# A nanobody on a LuxR-type helix-turn-helix domain

The starting design is a nanobody modeled against a largely helical target, an HTH luxR-type domain-containing protein from Sphingomonadaceae.

Target: MAASQVASLTPRQRDVLQGMLAGLLNKQIAFSLGISEKTVKMHRAQLMLSLQTGTTAATVRVAVEAAFAPLFTRDHK

Starting nanobody: EVQLVESGGGLVQPGGSLRLSCAASGRLFNIVMMGWYRQAPGKGRELVAGIIIAGGTTGYADSVKGRFTISRDNAKNTLYLQMNSLRPEDTAVYYCAFLELGSGNVFKGEFPYWGQGTLVTVSS

The two are predicted to dock like this:
């Protein structure tokens, strides 16, 4: 579920989400990715809508679940 | 350039313990996640344990839960995997991987930096 939700994000939204996983401020994410802070804020808003989350904490929780999804699924190959 | 060097692998009897270390040379900026992967003969790489840097959340594969513990030393950029109660099915090459923001996709296991691997053999 979390992994499929995250899979629907654009590459930029995914990069911003990984910055949130790293615990970085918007300015730090912007600097690391080479984009403006305004653009980071836009991507944060868009990815939160896509993930159906209302807080940074909930968003990070979804991202953590997605990052660890291989540990929690038994199926596939 | 960043290099990851694993150590601590070896031959051990079932029920034994090993502690793996992964040292990073060079400088990593904005590390998102660190993880231990393993690859048994004829199988793909699988995530065994991971740690998300912000908040320190850890996760473990069901097959190792309760037996393996991931930890890190912030001061030295070193990742550890304590492996207890080892079983023959734990035999694999173990790799550490670090993800830096902007250079990978943690959600697909696409890490930019991997070690060369350390062999763990569990056999009577």
């Amino acid at each position: 579920m979390a992994a499929s939700q995250v899979a629907s994000l654009t590459p930029r939204q995914r990069d911003v989400l990984q910055g949130m996983l790293a615990g970085l401020l918007n300015k730090q994410i912007a600097f690391s990715l080479g984009i403006s802070e305004k653009t980071v804020k836009m991507h944060r808003a868009q990815l939160m809508l896509s993930l159906q989350t209302g807080t940074t904490a909930a968003t990070v929780r979804v991202a953590v679940e997605a990052a660890f999804a291989p540990l929690f699924t038994r199926d596939h190959k | 350039e960043v290099q990851l060097v694993e150590s601590g692998g070896g031959l051990v009897q079932p029920g034994g313990s090993l502690r793996l270390s992964c040292a990073a040379s060079g400088r990593l900026f904005n590390i998102v996640m660190m993880g231990w992967y393993r690859q048994a003969p004829g199988k793909g790489r699988e995530l065994v344990a991971g740690i998300i840097i912000a908040g320190g959340t850890t996760g473990y594969a069901d097959s190792v839960k309760g037996r393996f513990t991931i930890s890190r030393d912030n001061a030295k950029n070193t990742l550890y995997l304590q492996m207890n109660s080892l079983r023959p099915e734990d035999t694999a090459v173990y790799y550490c991987a670090f993800l830096e923001l902007g250079s990978g996709n943690v959600f697909k296991g696409e890490f930019p930096y991997w070690g060369q691997g350390t062999l763990v053999t569990v056999s009577s």

Numbering runs sequentially along each chain. The binder's CDR3 lies along the target helix carrying Arg14 and Gln18, CDR2 meets the target's Ala22, Val64 and Phe68, and CDR1 reaches its Gln18, Leu21, Leu24 and Ser32. The binder's framework residue Leu47 rests on target Leu71.

All structures and binding effects here are computed estimates, untested by experiment. Each step mutates the parent, meaning the best design so far, and is compared with it.

## The CDR2 and CDR3 contacts

Q: Binder Ile52 rests on the target's Val64 and Phe68, and binder Asn105 on its Arg14. Is I52W+N105Y predicted to bind more tightly or more loosely than the parent?

A: Far more loosely, and the model finds no reliable placement for it. Two large aromatic rings may crowd the interface, though their effects cannot be separated.

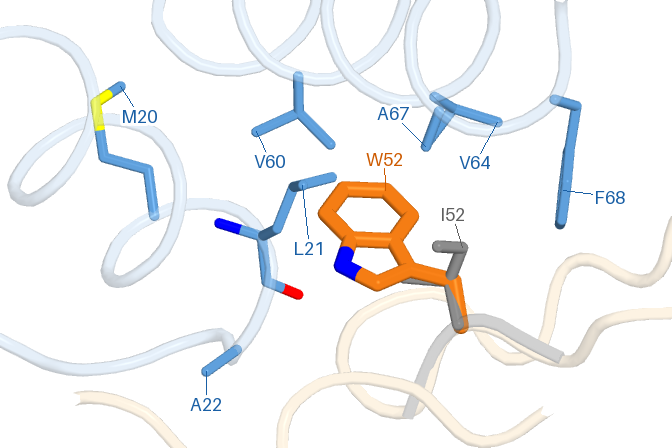
I52W overlaid on the parent's pose near Val64 and Phe68, with the old side chain gray, the new one orange and target residues blue. In every panel, a dashed line is a polar contact in that particular model; the discussion ignores those that don't recur across predictions.

Q: Binder Ala54 touches the target's Ala22. What does A54L do to predicted affinity?

A: It lowers it, leaving the pose uncertain. Leucine's forked end may fit this spot poorly, but no dependable contacts are available to show why.

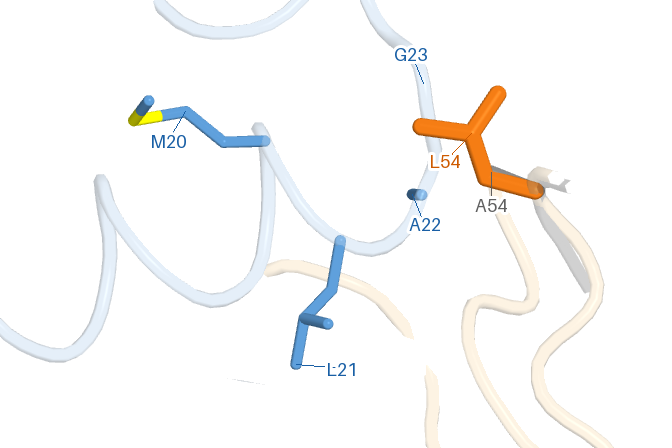
A54L overlaid on the parent's pose beside target Leu21, Ala22 and Gly23.

Q: Binder Gly59 grazes the target's Phe68 and Leu71, and Leu101 lies against its Gln18, Gly19, Ser32 and Leu33. Binder Phe107 nestles among target Val6, Arg14, Leu17, Gln18, Leu21, Ala63, Ala66 and Ala67. Does G59T+L101A+F107T compromise predicted binding?

A: Yes, severely, and no clear pose emerges. Shrinking two well-embedded hydrophobic side chains probably removes much of the packing, although Thr59 could also contribute.

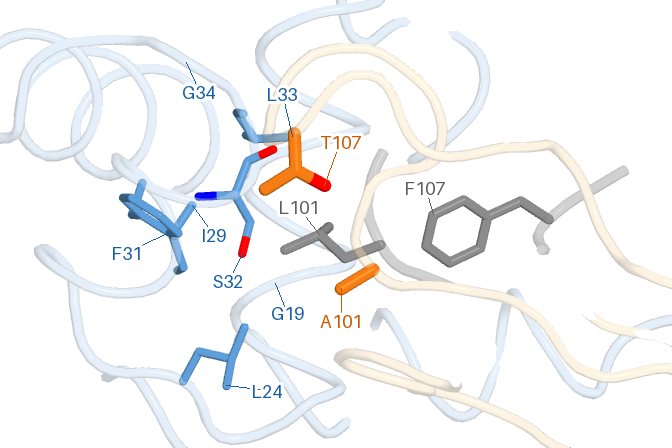
L101A and F107T overlaid on the parent's pose, with target Gly19, Ile29, Ser32 and Leu33.

Q: The backbone of binder Gly104 hydrogen-bonds to the target's Gln18. Would the model prefer G104T over the parent?

A: No, the parent is predicted to bind better, and the variant's position is unresolved. Threonine branches right beside the backbone, which may strain this stretch of loop.

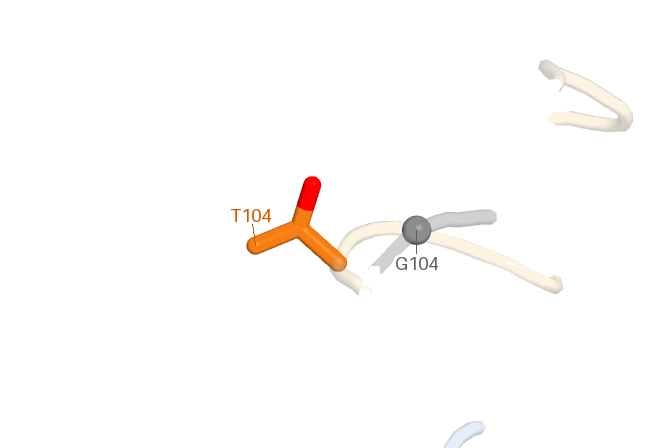
G104T overlaid on the parent's pose, with no target residue near enough to draw.

Q: Binder Val32 touches the target's Gln18 and Leu21, Ile52 its Val64 and Phe68, and Leu101 its Gln18, Gly19, Ser32 and Leu33. Briefly, V32L+I52V+L101Q and binding?

A: Predicted binding is impaired, with no settled pose. Two hydrophobic contacts change size and another turns polar, and any of these could spoil the fit.

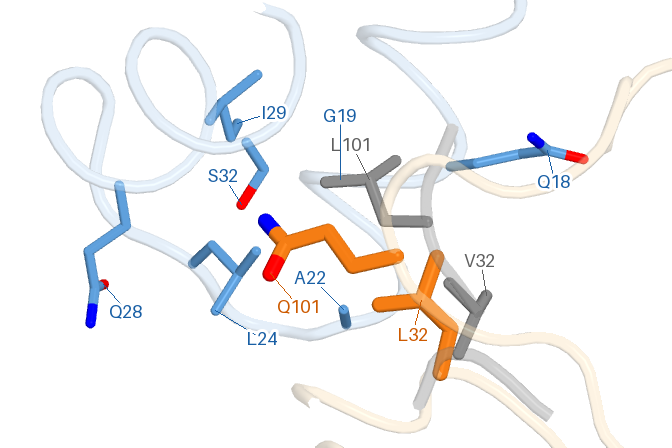
V32L and L101Q overlaid on the parent's pose near target Gln18, Gly19, Ile29 and Ser32.

## The Phe107 pocket and the rim of the interface

Q: Binder Gly50 and Gly59 both skim the target's Phe68, with Gly59 also near its Leu71. Binder Phe107 fills the pocket around target Leu17, Leu21 and Ala63. Should we expect G50N+G59V+F107L to bind more tightly or more loosely?

A: Much more loosely by prediction, and it cannot be placed reliably. Leucine may underfill the pocket, while side chains added at the glycines may crowd the target's Phe68.

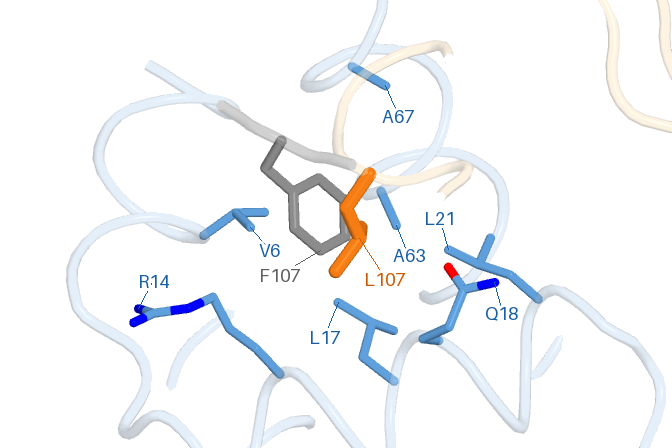
F107L among target Val6, Leu17, Leu21, Ala63 and Ala67.

Q: With binder Gly59 again at the edge of target Phe68 and Leu71, and binder Phe107 in its pocket, what does G59V+F107M do to predicted affinity?

A: It lowers it sharply, and the pose is again doubtful. Flexible methionine may be a poor substitute for a flat ring, but Val59 is shared with the previous step and could equally be responsible.

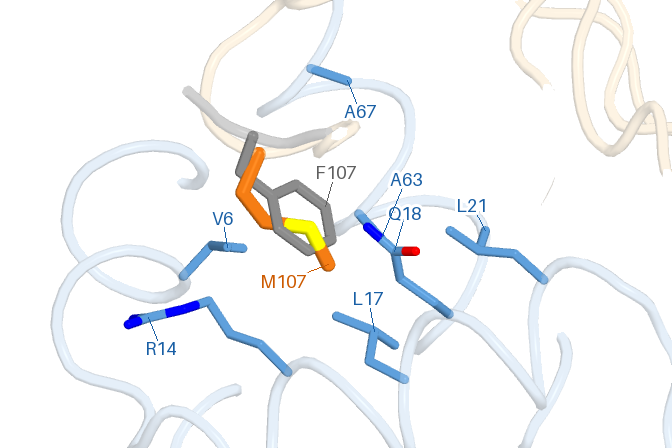
F107M among target Val6, Leu17, Leu21, Ala63 and Ala67.

Q: Binder Thr58 only brushes the target's Phe68. Does T58W compromise predicted binding?

A: No, it stays about the same, and the parent is kept. Trp58 is just as marginal a contact, while binder Ala54 shifts from target Ala22 to Leu21. The large ring probably points away from the interface.

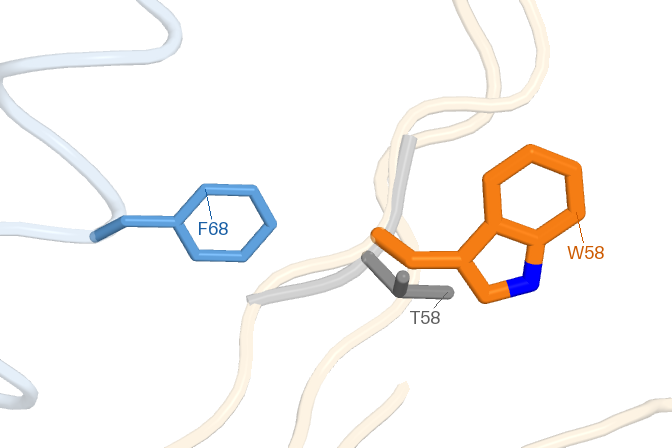
T58W beside target Phe68.

Q: Binder Gly102 makes glancing contact with the target's Leu33. Would G102A be preferred over the parent?

A: No, neither is predicted to bind better, so the glycine stays. Ala102 skims target Asp15, Gln18, Ser32 and Leu33, apparently too lightly to matter.

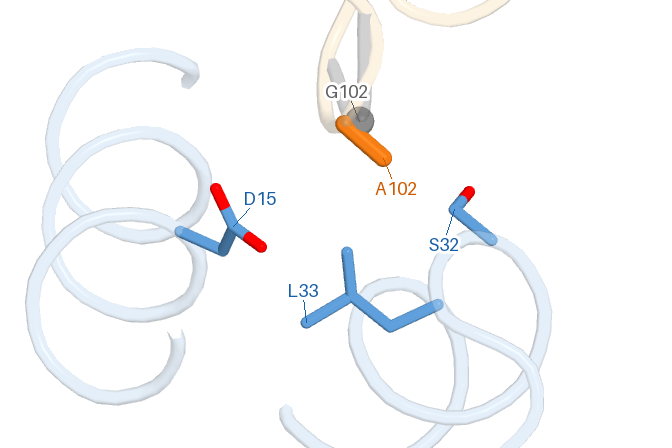
G102A near target Asp15, Ser32 and Leu33.

Q: Binder Gly104 uses its backbone to bond with the target's Gln18. In short, G104N and binding?

A: There is no appreciable predicted effect, and the parent stands. Asn104 keeps the backbone hydrogen bond. Asparagine adopts glycine-like backbone shapes more readily than threonine does, which may explain why the two fare differently.

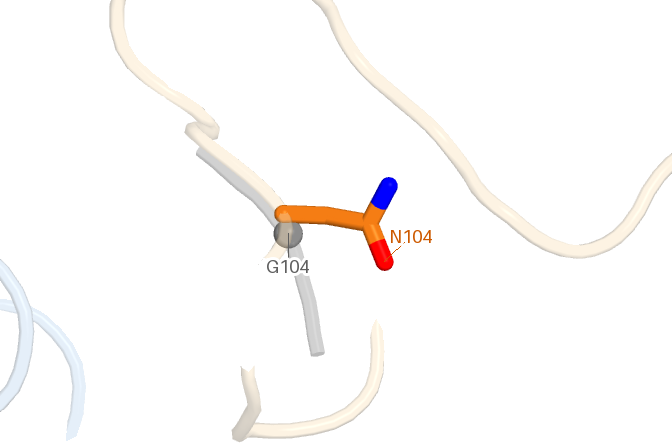
G104N, with no target residue near enough to draw.

## CDR2 beside Leu21 and Ala22

Q: Binder Ala54 touches the target's Ala22, and Thr57 its Val64 and Phe68. Is A54I+T57I predicted to bind more tightly or more loosely than the parent?

A: More tightly, and it becomes the parent. Ile54 lies against target Leu21, Gly23 and Val60 and forms a backbone-to-backbone hydrogen bond with Leu21. Ile57 leans mainly on target Val64. Fuller hydrophobic packing and the new bond plausibly help. Since leucine alone at 54 fared worse, either isoleucine's shape or the accompanying Ile57 seems to matter.

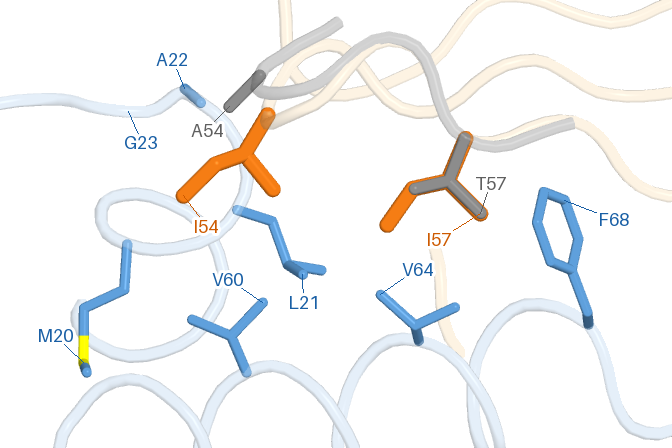
A54I and T57I with target Leu21, Gly23, Val60 and Val64.

Q: In this parent, binder Ile53 rests on the target's Ala22. What does I53S do to predicted affinity?

A: It raises it, and the mutation is carried forward. Ser53 still touches target Ala22, so the contacts do not explain the gain. A small polar side chain may simply suit the loop better.

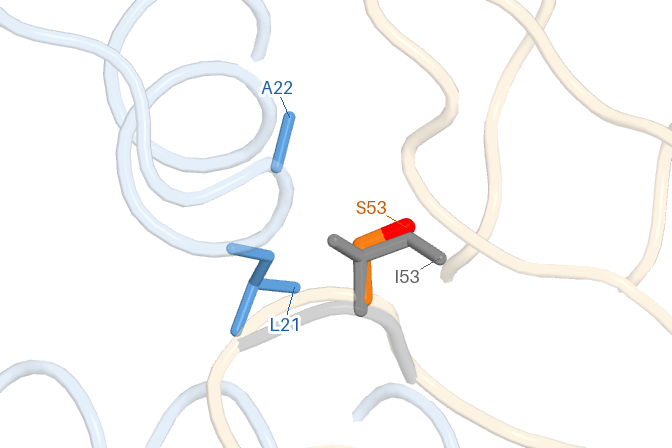
I53S beside target Leu21 and Ala22.

## The Arg14–Gln18 helix and neighboring contacts

Q: Binder Asn105 lies against the target's Arg14. Does N105D compromise predicted binding?

A: Yes, badly. The nanobody takes a different pose, in which Asp105 has no lasting target contact. An acid beside an arginine looks attractive, but no salt bridge forms here, and the contacts do not reveal why.

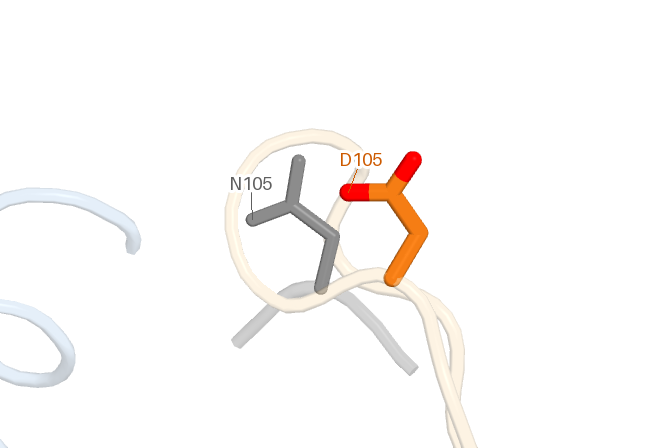
N105D with the parent overlaid on the variant's pose and no target residue near enough to draw.

Q: Binder Val32 touches the target's Gln18 and Leu21, and Ser53 its Ala22. Binder Val106 rests on target Gln18 and Ala67, and its backbone hydrogen-bonds to Gln18. Would V32A+S53G+V106D be preferred over the parent?

A: No, the parent is predicted to bind far better, and the variant has no trustworthy pose. Trimming two side chains and putting a charge at a hydrophobic contact could each be costly.

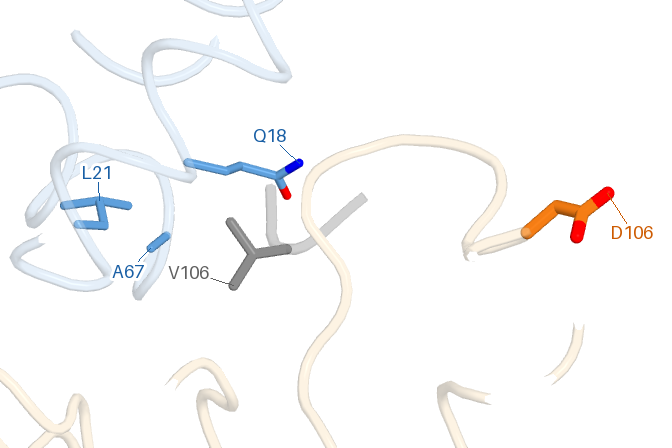
V106D overlaid on the parent's pose near target Gln18, Leu21 and Ala67.

Q: Binder Leu101 now contacts the target's Gln18, Gly19, Ile29, Ser32 and Leu33, while Phe107 occupies the pocket by its Leu17 and Leu21. Briefly, L101N+F107L and binding?

A: Predicted binding is greatly impaired, and the placement is unreliable. Both glycines changed in the earlier F107L variant are intact here, so the loss lies within CDR3, probably through poorer packing at one or both positions.

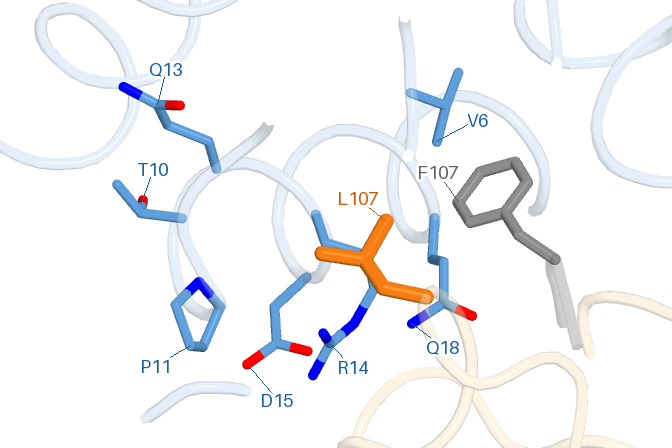
F107L overlaid on the parent's pose near target Val6, Arg14 and Gln18.

Q: Starting again from binder Asn105 against target Arg14, is N105R expected to bind more tightly or more loosely?

A: Far more loosely, according to the model. Arg105 leaves target Arg14 and bonds to Gln18 through its backbone. The binder's Glu100 and Gly104 gain backbone hydrogen bonds to target Gln18 and Asp15 respectively, while its Leu101 loses target Leu33. Repulsion between the arginines may rearrange the loop, and the added bonds do not compensate.

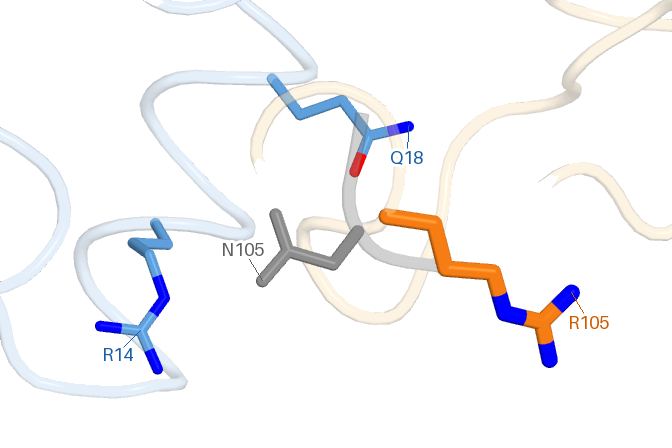
N105R with target Arg14 and Gln18.

Q: Binder Glu100 has no persistent target contact, Asn105 touches the target's Arg14, and Lys108 grazes its Pro70. What does E100D+N105D+K108R do to predicted affinity?

A: It raises it, and all three mutations enter the parent. Asp105 forms a salt bridge with target Arg14, while Asp100 stays clear of the target. Arg108 also comes near Arg14 despite their like charges. Binder Leu47 gains target Pro70, and Ile57 loses its remaining contact with target Phe68. Because N105D alone fared much worse, one or both companions probably help position the loop for the bridge.

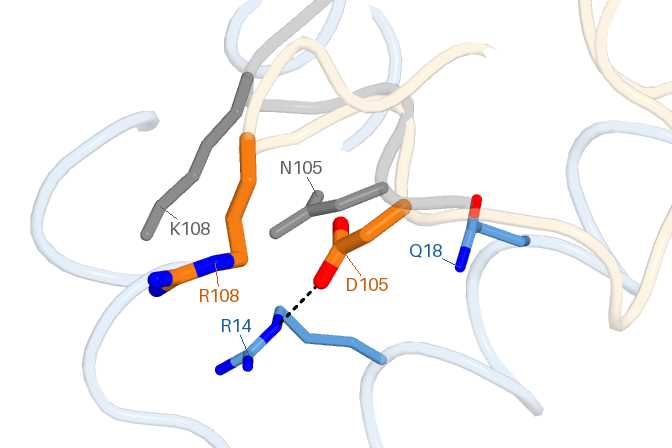
N105D and K108R with target Arg14 and Gln18.

Q: Binder Ser53 touches the target's Ala22, Gly59 skims its Phe68 and Leu71, and Asp105 pairs with its Arg14. Does S53Y+G59N+D105S compromise predicted binding?

A: Yes, heavily, and no convincing pose remains. Serine cannot form the salt bridge, and the added bulk at 53 and 59 may also interfere.

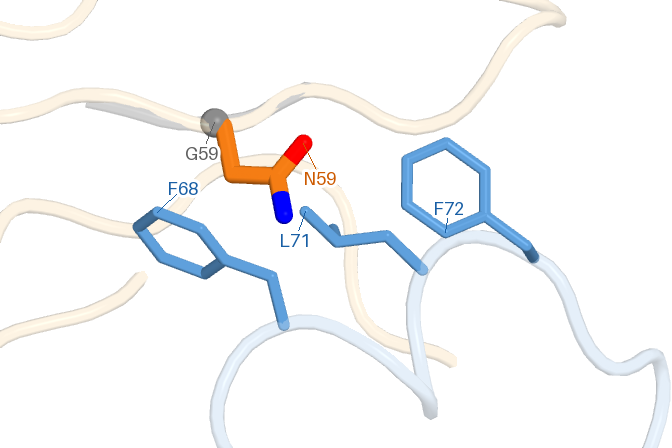
G59N overlaid on the parent's pose near target Phe68, Leu71 and Phe72.

Q: Binder Val32 sits against the target's Gln18 and Leu21, and Ile57 against its Val64. Would V32Y+I57M be preferred over the parent?

A: No, the parent is predicted to bind much better, and the variant cannot be placed with confidence. Tyrosine may be too large for valine's space, though Met57 could share responsibility.

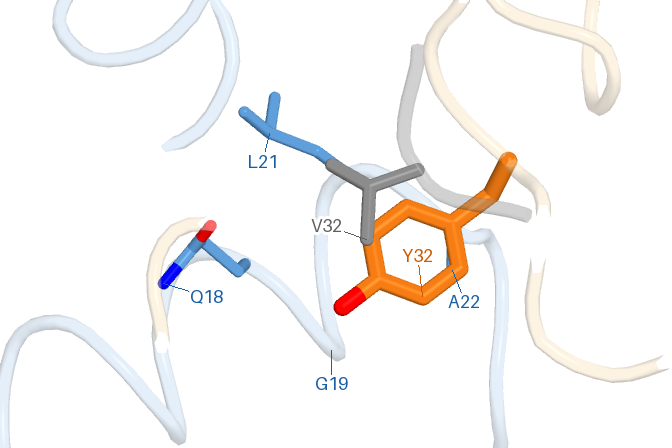
V32Y overlaid on the parent's pose near target Gln18, Leu21 and Ala22.

## What the target asks of a binder

The best design carries I53S+A54I+T57I+E100D+N105D+K108R. It is predicted to bind far better than the start, with a confidently modeled interface.

Final nanobody: EVQLVESGGGLVQPGGSLRLSCAASGRLFNIVMMGWYRQAPGKGRELVAGIISIGGITGYADSVKGRFTISRDNAKNTLYLQMNSLRPEDTAVYYCAFLDLGSGDVFRGEFPYWGQGTLVTVSS

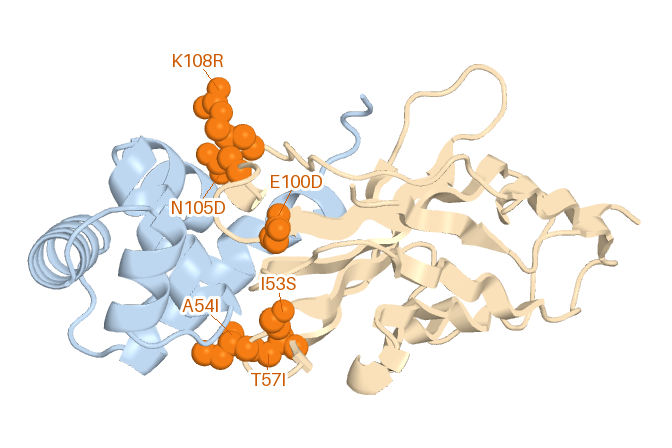
The final complex, with the target pale blue, the binder pale orange and side chains that differ from the start as orange spheres.

The predictions favor a hydrophobic core, with binder Phe107 in the pocket by target Leu17, Leu21 and Ala63, Leu101 against target Ile29 and Leu33, Val32 on target Leu21, and Ile52 on target Val64 and Phe68. Every variant altering these fares worse, though always with other mutations present. Binder Val106 and a glycine or asparagine at 104 supply backbone hydrogen bonds to target Gln18.

In CDR2, the models favor a small serine at 53 and paired isoleucines at 54 and 57, covering target Leu21, Val60 and Val64. Opposite target Arg14 they favor Asp105, but only as tried alongside Asp100 and Arg108. Binder positions 58 and 102 tolerate the mutations tried without gain.

The predictions argue against leucine alone at binder position 54, threonine at 104, and arginine or an unaccompanied aspartate at 105. With less certainty, they also discourage adding a side chain at Gly59, putting a charge at 106, and resizing the core residues or making them polar.